# Substitutions in a nanobody against a bacterial proteic killer suppression protein

The starting design is a 114-residue nanobody (VHH) that sits against a helical patch and neighbouring loops of its target, a bacterial proteic killer suppression protein. All structures and outcomes here are computed predictions, not laboratory measurements.

Target sequence: MIKSFADKQTQELYSKGKSKKFPADVAPRAARKLEYVDLAVQLEDLKVPPGNRLHPLSGNRQGQHAISINDQWRICFRFEDGDAYEVEVCDYH

Starting design: QVQLVESGGGLVQAGGSLRLSCAASGSISSFLYMGWYRQAPGKQRELVAAIHIKGNIRYADSVKGRFTLSRDNAKNTVYLQMNSLKPEDTAVYYCNVDDVGSYWGQGTQVTVSS

Predicted complex (target, then binder):
């Protein structure tokens, strides 16, 4: 389950299902994938569908994972003991 | 297109049991999640239980240990066994199938009297 968000924009998108702070084509897809992060009981659940492209992050995001929303946007999070922390919808840089 | 047929709701005394069923029909080849949500009057719809395509089950904390989700893969059907029912479990229960799109049943009323 999601236990914390890294920012208010992601929290608003998740609780309301919409947000004007994200592109109109990104927000609904992001909200749906946030729900998958909430439902996951283990990290491997998020390997499906393959388009999630679940992968660990490195550098200043060491210990985090990401799933893709599209080529430009992803959801980053820490996953510990069946729960997700510091959940963030962010663009690639 | 997926069609969902829900059954098993009704009126029951506190401490009693009910079993909900939801059959998915149509041309669904696989679905990522199948399960149940509920909505009480004046509240937002909330998760009850969902089963992942790989078989893992997420339960809401409020129902854990009292409700059991199960699936018949051959029939694309999920069952929600609800035991030790409480008045706070009173809600409309919606079946949900999530694949490429999200599909919802019409809902079945569960009423738990004290």
């Amino acid at each position: 389950m999601i236990k914390s968000f890294a920012d208010k924009q992601t929290q608003e998108l998740y609780s309301k299902g919409k947000s004007k702070k994200f592109p109109a084509d990104v927000a609904p897809r992001a909200a749906r994938k946030l729900e998958y992060v909430d439902l996951a009981v283990q990290l491997e659940d998020l390997k499906v569908p393959p388009g999630n492209r679940l992968h660990p992050l490195s550098g200043n995001r060491q210990g985090q994972h990401a799933i893709s929303i599209n080529d430009q946007w992803r959801i980053c999070f820490r996953f510990e003991d069946g729960d997700a922390y510091e959940v963030e919808v962010c663009d690639y840089h | 297109q997926v069609q969902l047929v829900e059954s098993g709701g009704g009126l029951v005394q506190a401490g009693g049991s009910l079993r909900l069923s939801c059959a998915a029909s149509g041309s669904i080849s696989s679905f990522l999640y199948m399960g149940w949500y509920r909505q009480a009057p004046g509240k937002q719809r909330e998760l009850v239980a969902a089963i992942h395509i790989k078989g893992n089950i997420r339960y809401a904390d409020s129902v854990k240990g009292r409700f059991t989700l199960s699936r018949d893969n051959a029939k694309n059907t999920v069952y929600l066994q609800m035991n030790s029912l409480k008045p706070e479990d009173t809600a409309v229960y919606y079946c949900n199938v999530d694949d490429v799109g999200s599909y919802w049943g019409q809902g079945t009323q569960v009423t738990v009297s004290s």

Residues are numbered sequentially along each chain, not by an antibody scheme. In CDR1, binder L32 rests against target Y36, V48 and P49, and binder Y33 against target Y36 and L39. From the framework, L47 also meets target L39, while Y37 hydrogen-bonds to target E35.

In CDR2, H52 and N56 hydrogen-bond to target D45, and binder R58 lies along target M1, L39 and V41, bonding to the target backbone at A40 and G82. In CDR3, D98 forms a salt bridge with target R32 and a hydrogen bond with target Y36, but sits near the like charge of target E35. Binder D99 and V100 make backbone hydrogen bonds to target R32.

## Round 1: D99Q and G101E

With D99Q and G101E, the binder's predicted hold on the target loosens. Both CDR3 positions border target R32, which D99 engages through its backbone and G101 only grazes. The variant moves a negative charge along the loop and removes a flexible glycine, but it cannot be placed reliably on the target, so no contact explains the loss. The starting design remains the running best.

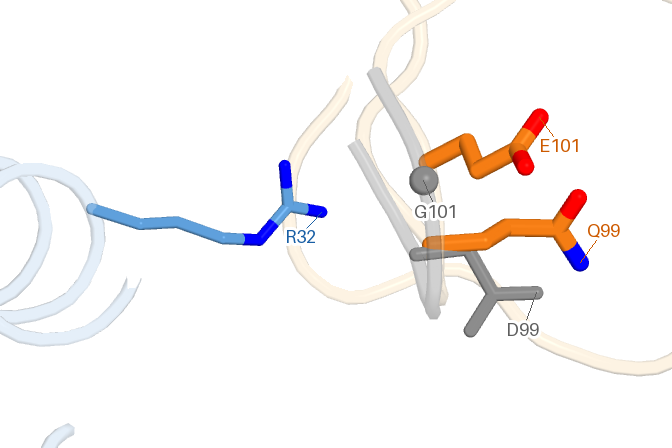
Binder substitutions D99Q and G101E beside target R32, with old side chains in gray, new ones in orange and target residues in blue. These views use one predicted model apiece and draw its polar contacts as dashes; the discussion ignores those that don't recur across predictions.

## Round 2: A50F and R58H

Against the running best, the computed outcome of A50F and R58H is strongly negative for binding. No dependable binding mode emerges. Histidine probably lacks the reach that lets R58 bond to the target backbone at A40 and G82, and phenylalanine may crowd target L39, which A50 just brushes. Either substitution could be responsible, and neither is kept.

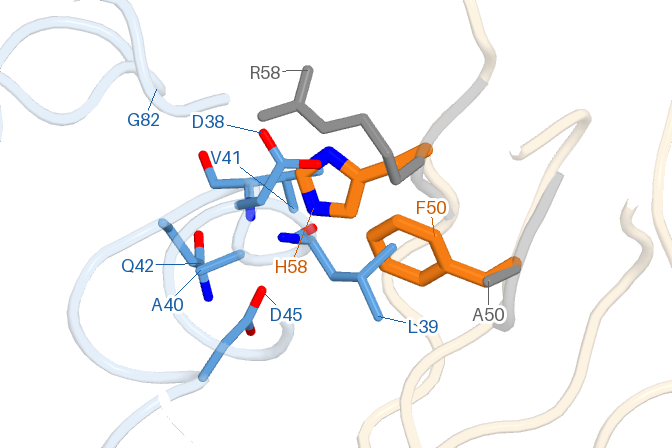
R58H and A50F, overlaid on the earlier pose, with target residues including L39, A40, V41 and G82.

## Round 3: L32M and N56F

When L32M and N56F are tried, modelled binding drops sharply. The variant's position on the target is uncertain. Phenylalanine cannot reproduce the hydrogen bond from N56 to target D45, and it would put a nonpolar ring beside that charge. Methionine keeps the hydrophobic character that L32 presents to target Y36, V48 and P49, though its separate effect is unknown.

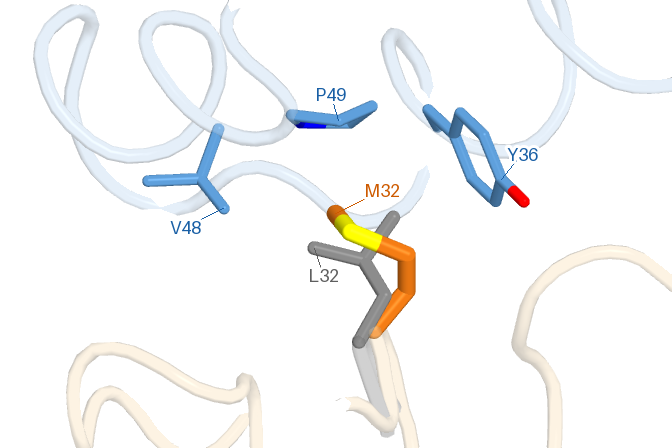
L32M, overlaid on the earlier pose, with target Y36, V48 and P49.

## Round 4: G101D and S102R

With G101D and S102R, the predicted hold tightens greatly. Binder S102 only skims target R32, whereas R102 lies against it and forms a salt bridge with target E35. The close approach of like charges between binder D98 and target E35 also disappears. D101, like the glycine before it, makes only marginal contact with target R32.

Giving target E35 a positive partner plausibly outweighs the cost of placing arginine beside arginine, although D101 may contribute too. Both substitutions are carried forward in the new running best.

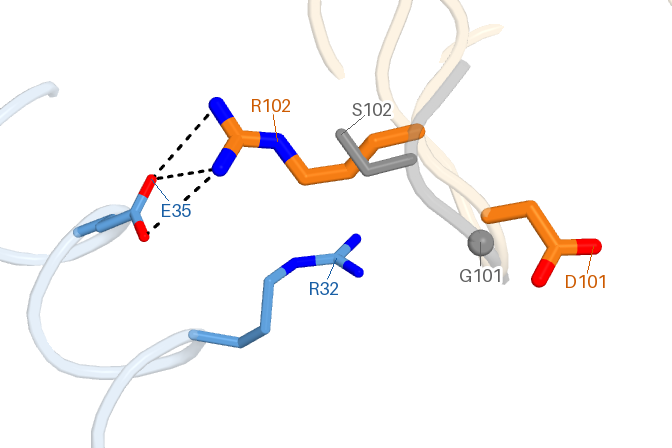
S102R and G101D with target R32 and E35.

## Round 5: H52R and N56Q

The computed effect of H52R and N56Q is strongly negative relative to the running best. Binder H52 and N56 both fit against target D45 and hydrogen-bond to it, the histidine to its backbone. The variant has no trustworthy placement. Arginine might seem a natural partner for aspartate, but both replacements are longer and may overshoot the positions those bonds require.

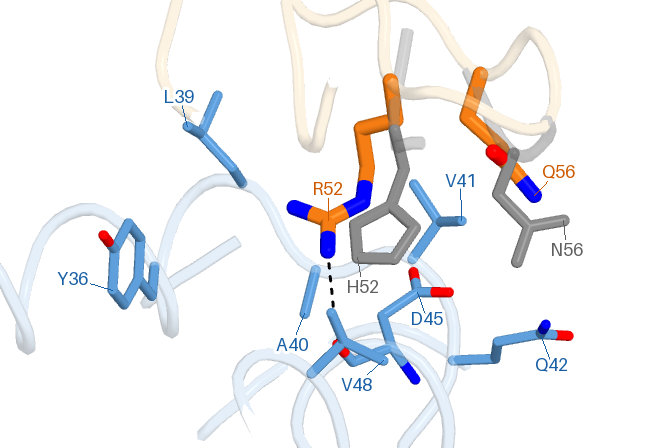
H52R and N56Q with target residues including V41, D45 and V48.

## Round 6: L32V and D98Y

On trying L32V and D98Y, predicted binding falls. The shorter V32 still meets target Y36 but no longer reaches target V48, which binder H52 now touches. Y98 spreads over target R32, E35 and Y36, giving up the aspartate's salt bridge and hydrogen bond, and binder R102 draws away from target R32. The added aromatic surface apparently does not repay what the pair loses.

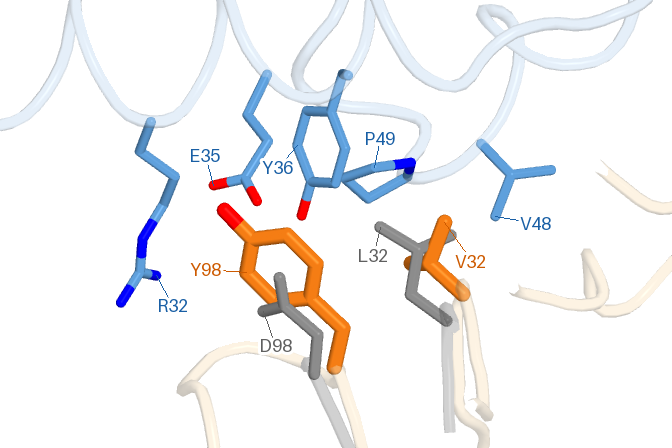
D98Y and L32V with target R32, E35, Y36, V48 and P49.

## Round 7: V100L and R102K

With V100L and R102K, the modelled hold loosens greatly. V100 has little contact with target R32, while L100 gains packing and backbone hydrogen bonds with target R32 and Y36. K102, however, loses the salt bridge to target E35 and finds no lasting partner.

The whole binder shifts. Its Y37 engages target E35 and its L32 trades target Y36 for D45, while binder L47 leaves target L39 and binder H52 loses its bond to the target D45 backbone. Local gains seem to come at the expense of the wider fit.

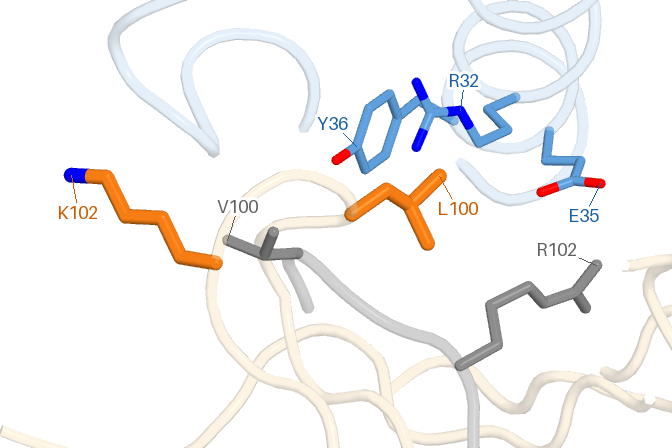
V100L and R102K with target R32, E35 and Y36.

## Round 8: R58H and R102L

Compared with the running best, R58H and R102L are computed to be highly unfavourable. Leucine cannot replace the salt bridge from R102 to target E35, and histidine is probably too short to follow R58 across target M1, L39 and V41. The variant finds no convincing orientation, as might be expected when CDR2 and CDR3 are weakened together.

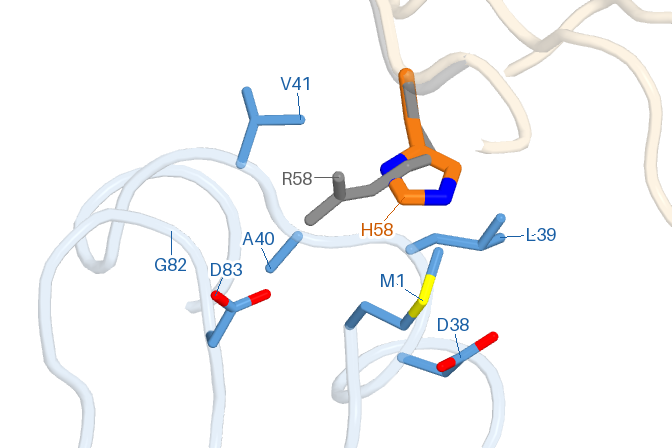
R58H, overlaid on the earlier pose, with target residues including M1, L39, V41 and G82.

## Round 9: A50G and R58A

This round tries A50G and R58A, and predicted binding falls steeply. Both substitutions remove material near target L39. Alanine has neither the long aliphatic stem of R58 nor the guanidinium group that bonds to the target backbone, and glycine may make the start of CDR2 more flexible. No reliable complex is available to confirm either explanation.

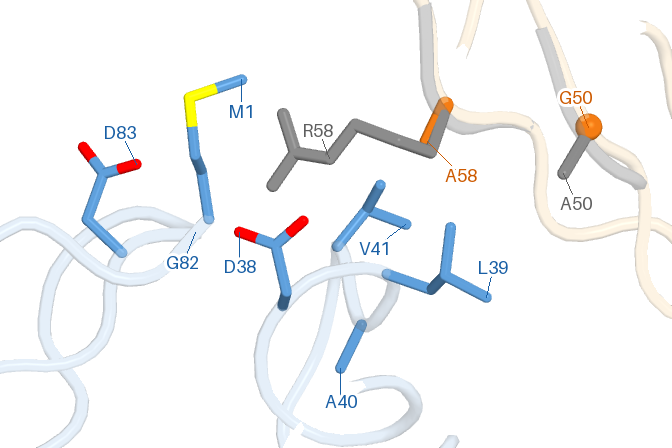
R58A and A50G, overlaid on the earlier pose, with target residues including L39, A40 and G82.

## Round 10: Y59M and R102N

With Y59M and R102N, the predicted hold becomes much weaker. The binder's placement is unresolved. Asparagine is short and neutral, so it cannot supply the salt bridge that R102 makes with target E35. Y59 has only glancing contact with target M1, but it may support the nanobody's own fold, so its replacement cannot be assumed harmless.

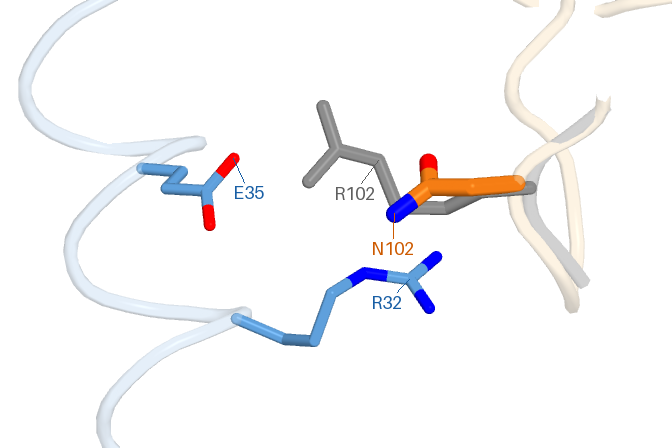
R102N, overlaid on the earlier pose, with target R32 and E35.

## Round 11: L32A and I57M

The computed outcome for L32A and I57M is far poorer than for the running best. A32 retains contact with target V48 but loses target Y36, while M57, like I57, stays at the fringe of target V41. Binder H52 and I53 pick up target V48, and binder R58 gains a salt bridge with target D38. These additions do not rescue the design, which suggests that covering target Y36 from binder position 32 matters more.

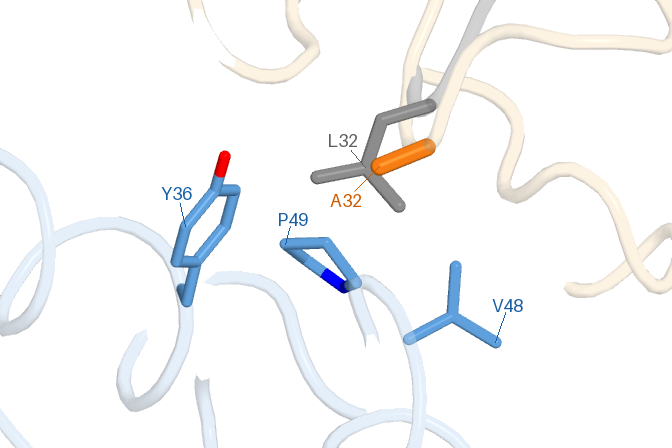
L32A with target Y36, V48 and P49.

## Round 12: L32N and R102N

When L32N and R102N are tried, modelled binding drops heavily. No well-defined complex results. N32 would bring a polar amide to target Y36 and V48, where leucine offers a nonpolar surface, and N102 removes the charge that pairs with target E35. Since R102N also features in the large loss of round 10, the share due to L32N is unclear.

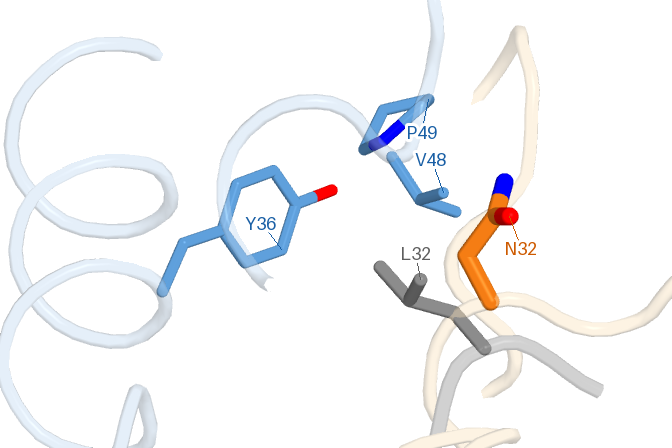
L32N with target Y36, V48 and P49.

## Round 13: R58H and V100L

With R58H and V100L, the expected hold loosens severely. The variant cannot be positioned with confidence. Histidine again replaces the arginine that bonds to the target backbone at A40 and G82, while leucine adds bulk near target R32. Each substitution has already appeared in a much weaker design, and neither is isolated here.

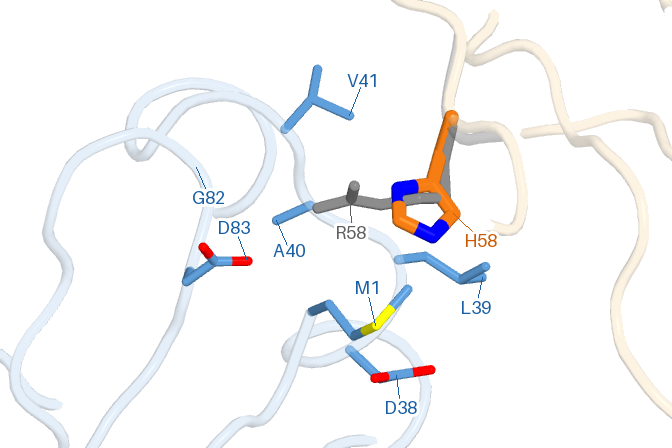
R58H, overlaid on the earlier pose, with target residues including L39, A40, V41 and G82.

## Round 14: Y33W and Y59V

Set against the running best, Y33W and Y59V are computed to be negative for binding. W33 preserves the tyrosine's contacts with target Y36 and L39 and extends to target A40 and D45, while V59 loses the faint contact with target M1. The contacts do not readily explain the decline; the larger ring may fit less comfortably, or valine may support CDR2 less well.

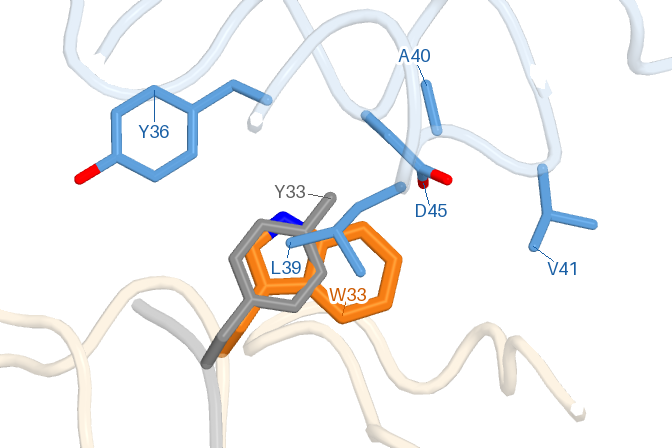
Y33W with target Y36, L39, A40, V41 and D45.

## Round 15: R58L and R102S

Trying R58L and R102S lowers predicted binding by a wide margin. The binding mode is left uncertain. Leucine could in principle imitate some of the arginine's nonpolar contact with target L39 and V41, but its side chain cannot hydrogen-bond to the target backbone. S102 restores the starting residue, which has no charge to offer target E35.

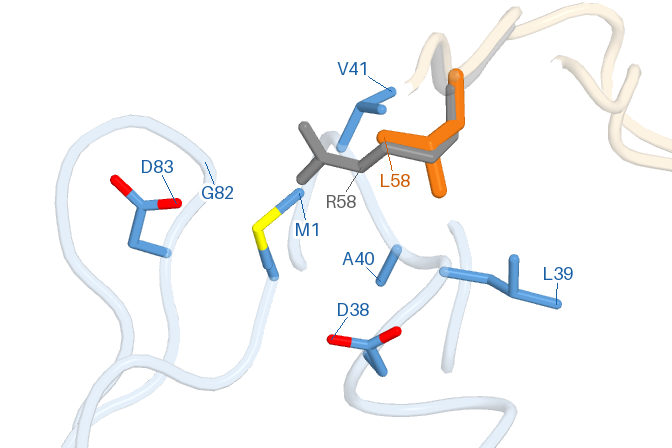
R58L, overlaid on the earlier pose, with target residues including M1, L39, A40 and V41.

## Round 16: R58Y and R102S

With R58Y and R102S, the modelled hold again loosens greatly. Tyrosine offers a ring and a hydroxyl group, yet it does no more than leucine to secure a credible placement when paired with S102. A hydroxyl is probably a poor stand-in for the guanidinium that spans target A40 and G82, although removing the partner of target E35 may account for much of the loss.

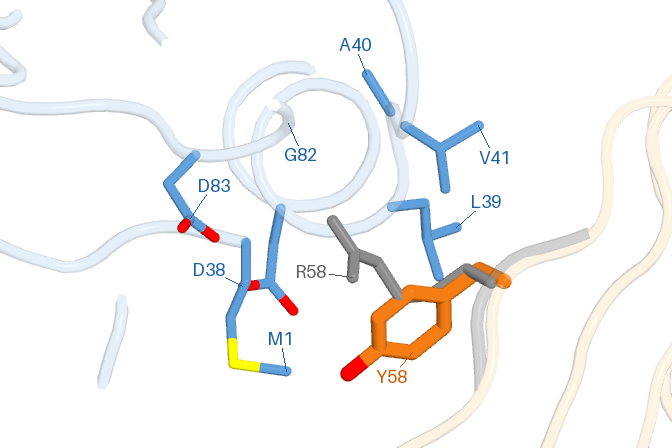
R58Y, overlaid on the earlier pose, with target residues including L39, A40 and G82.

## Round 17: Y33L and R58F

The computed result of Y33L and R58F is strongly negative against the running best. Leucine removes the ring that Y33 sets against target Y36 and L39, and phenylalanine has no side-chain donors for the target backbone. The complex is poorly defined even with binder R102 present, suggesting that CDR3 cannot make up for these changes.

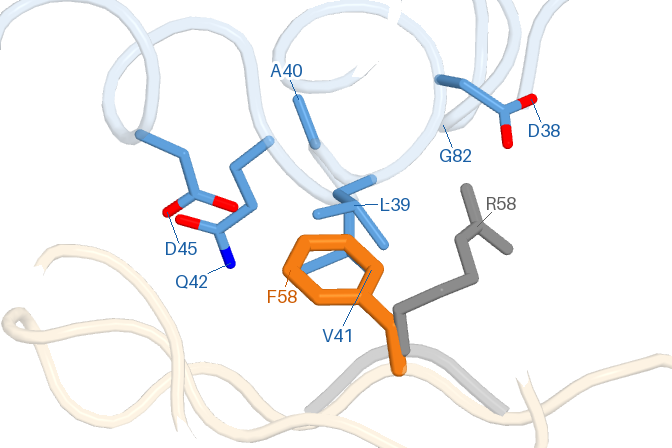
R58F, overlaid on the earlier pose, with target residues including L39, A40, V41 and G82.

## Round 18: L32I and V100E

When L32I and V100E are tried, predicted binding rises. I32 stays against target Y36 and exchanges target V48 for P49, while binder H52 takes up V48. Where V100 only grazes target R32, E100 makes a backbone hydrogen bond to it and also rests on target P49. Binder R58 adds a hydrogen bond to the backbone of target D38.

The pair appears to cover the nonpolar patch more fully while preserving the polar contacts. Glutamate may also suit the nearby charge of target R32, though no salt bridge to it appears. Both substitutions are carried forward, and neither can be credited alone.

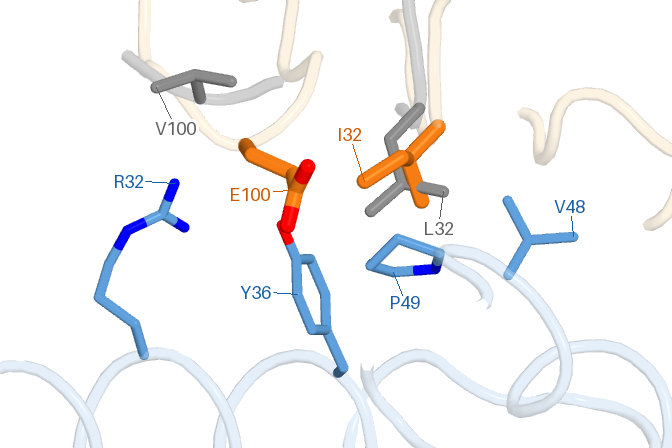
L32I and V100E with target R32, Y36, V48 and P49.

## The design with L32I, V100E, G101D and S102R

The overall best design combines the substitutions of rounds 4 and 18. It is predicted to bind far better than the starting design, and its interface is modelled with confidence.

Final design: QVQLVESGGGLVQAGGSLRLSCAASGSISSFIYMGWYRQAPGKQRELVAAIHIKGNIRYADSVKGRFTLSRDNAKNTVYLQMNSLKPEDTAVYYCNVDDEDRYWGQGTQVTVSS

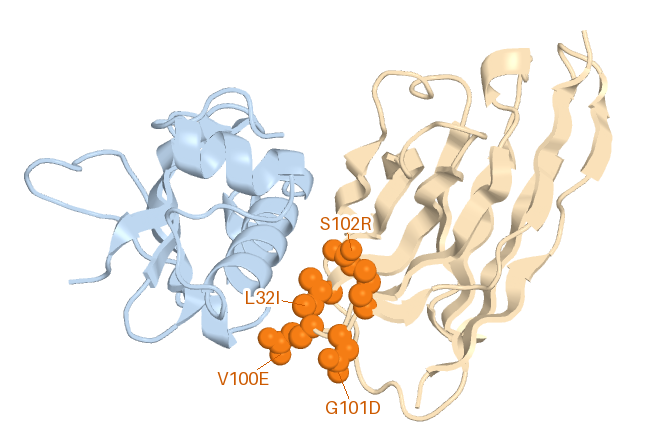
The whole final complex, with the target in pale blue, the binder in pale orange and side chains that differ from the start as orange spheres.

## What the target wants from a binder

Because substitutions come in pairs, preferences at single positions are inferences. Around target R32 and E35, the predictions favour complementary charges in CDR3: aspartate at binder position 98 and arginine at 102, accompanied by E100 and D101. Over target Y36, L39, V48 and P49, they favour a medium-sized hydrophobic residue, isoleucine or leucine, at binder position 32, alongside binder Y33 and the unvaried framework L47.

In CDR2, they favour the compact hydrogen-bonding side chains of H52 and N56 opposite target D45, and arginine at binder position 58, whose stem covers nonpolar surface while its tip bonds to the target backbone.

Above all, the predictions argue against replacing binder R58 or R102, since every variant that does so fares far worse, even one with lysine at 102. They also discourage small or polar residues at binder position 32, and bulkier ones at 33, 52, 56 or 98. Extra contact is favoured where the existing salt bridges, hydrogen bonds and cover over target Y36 survive, and even then it does not guarantee a predicted gain.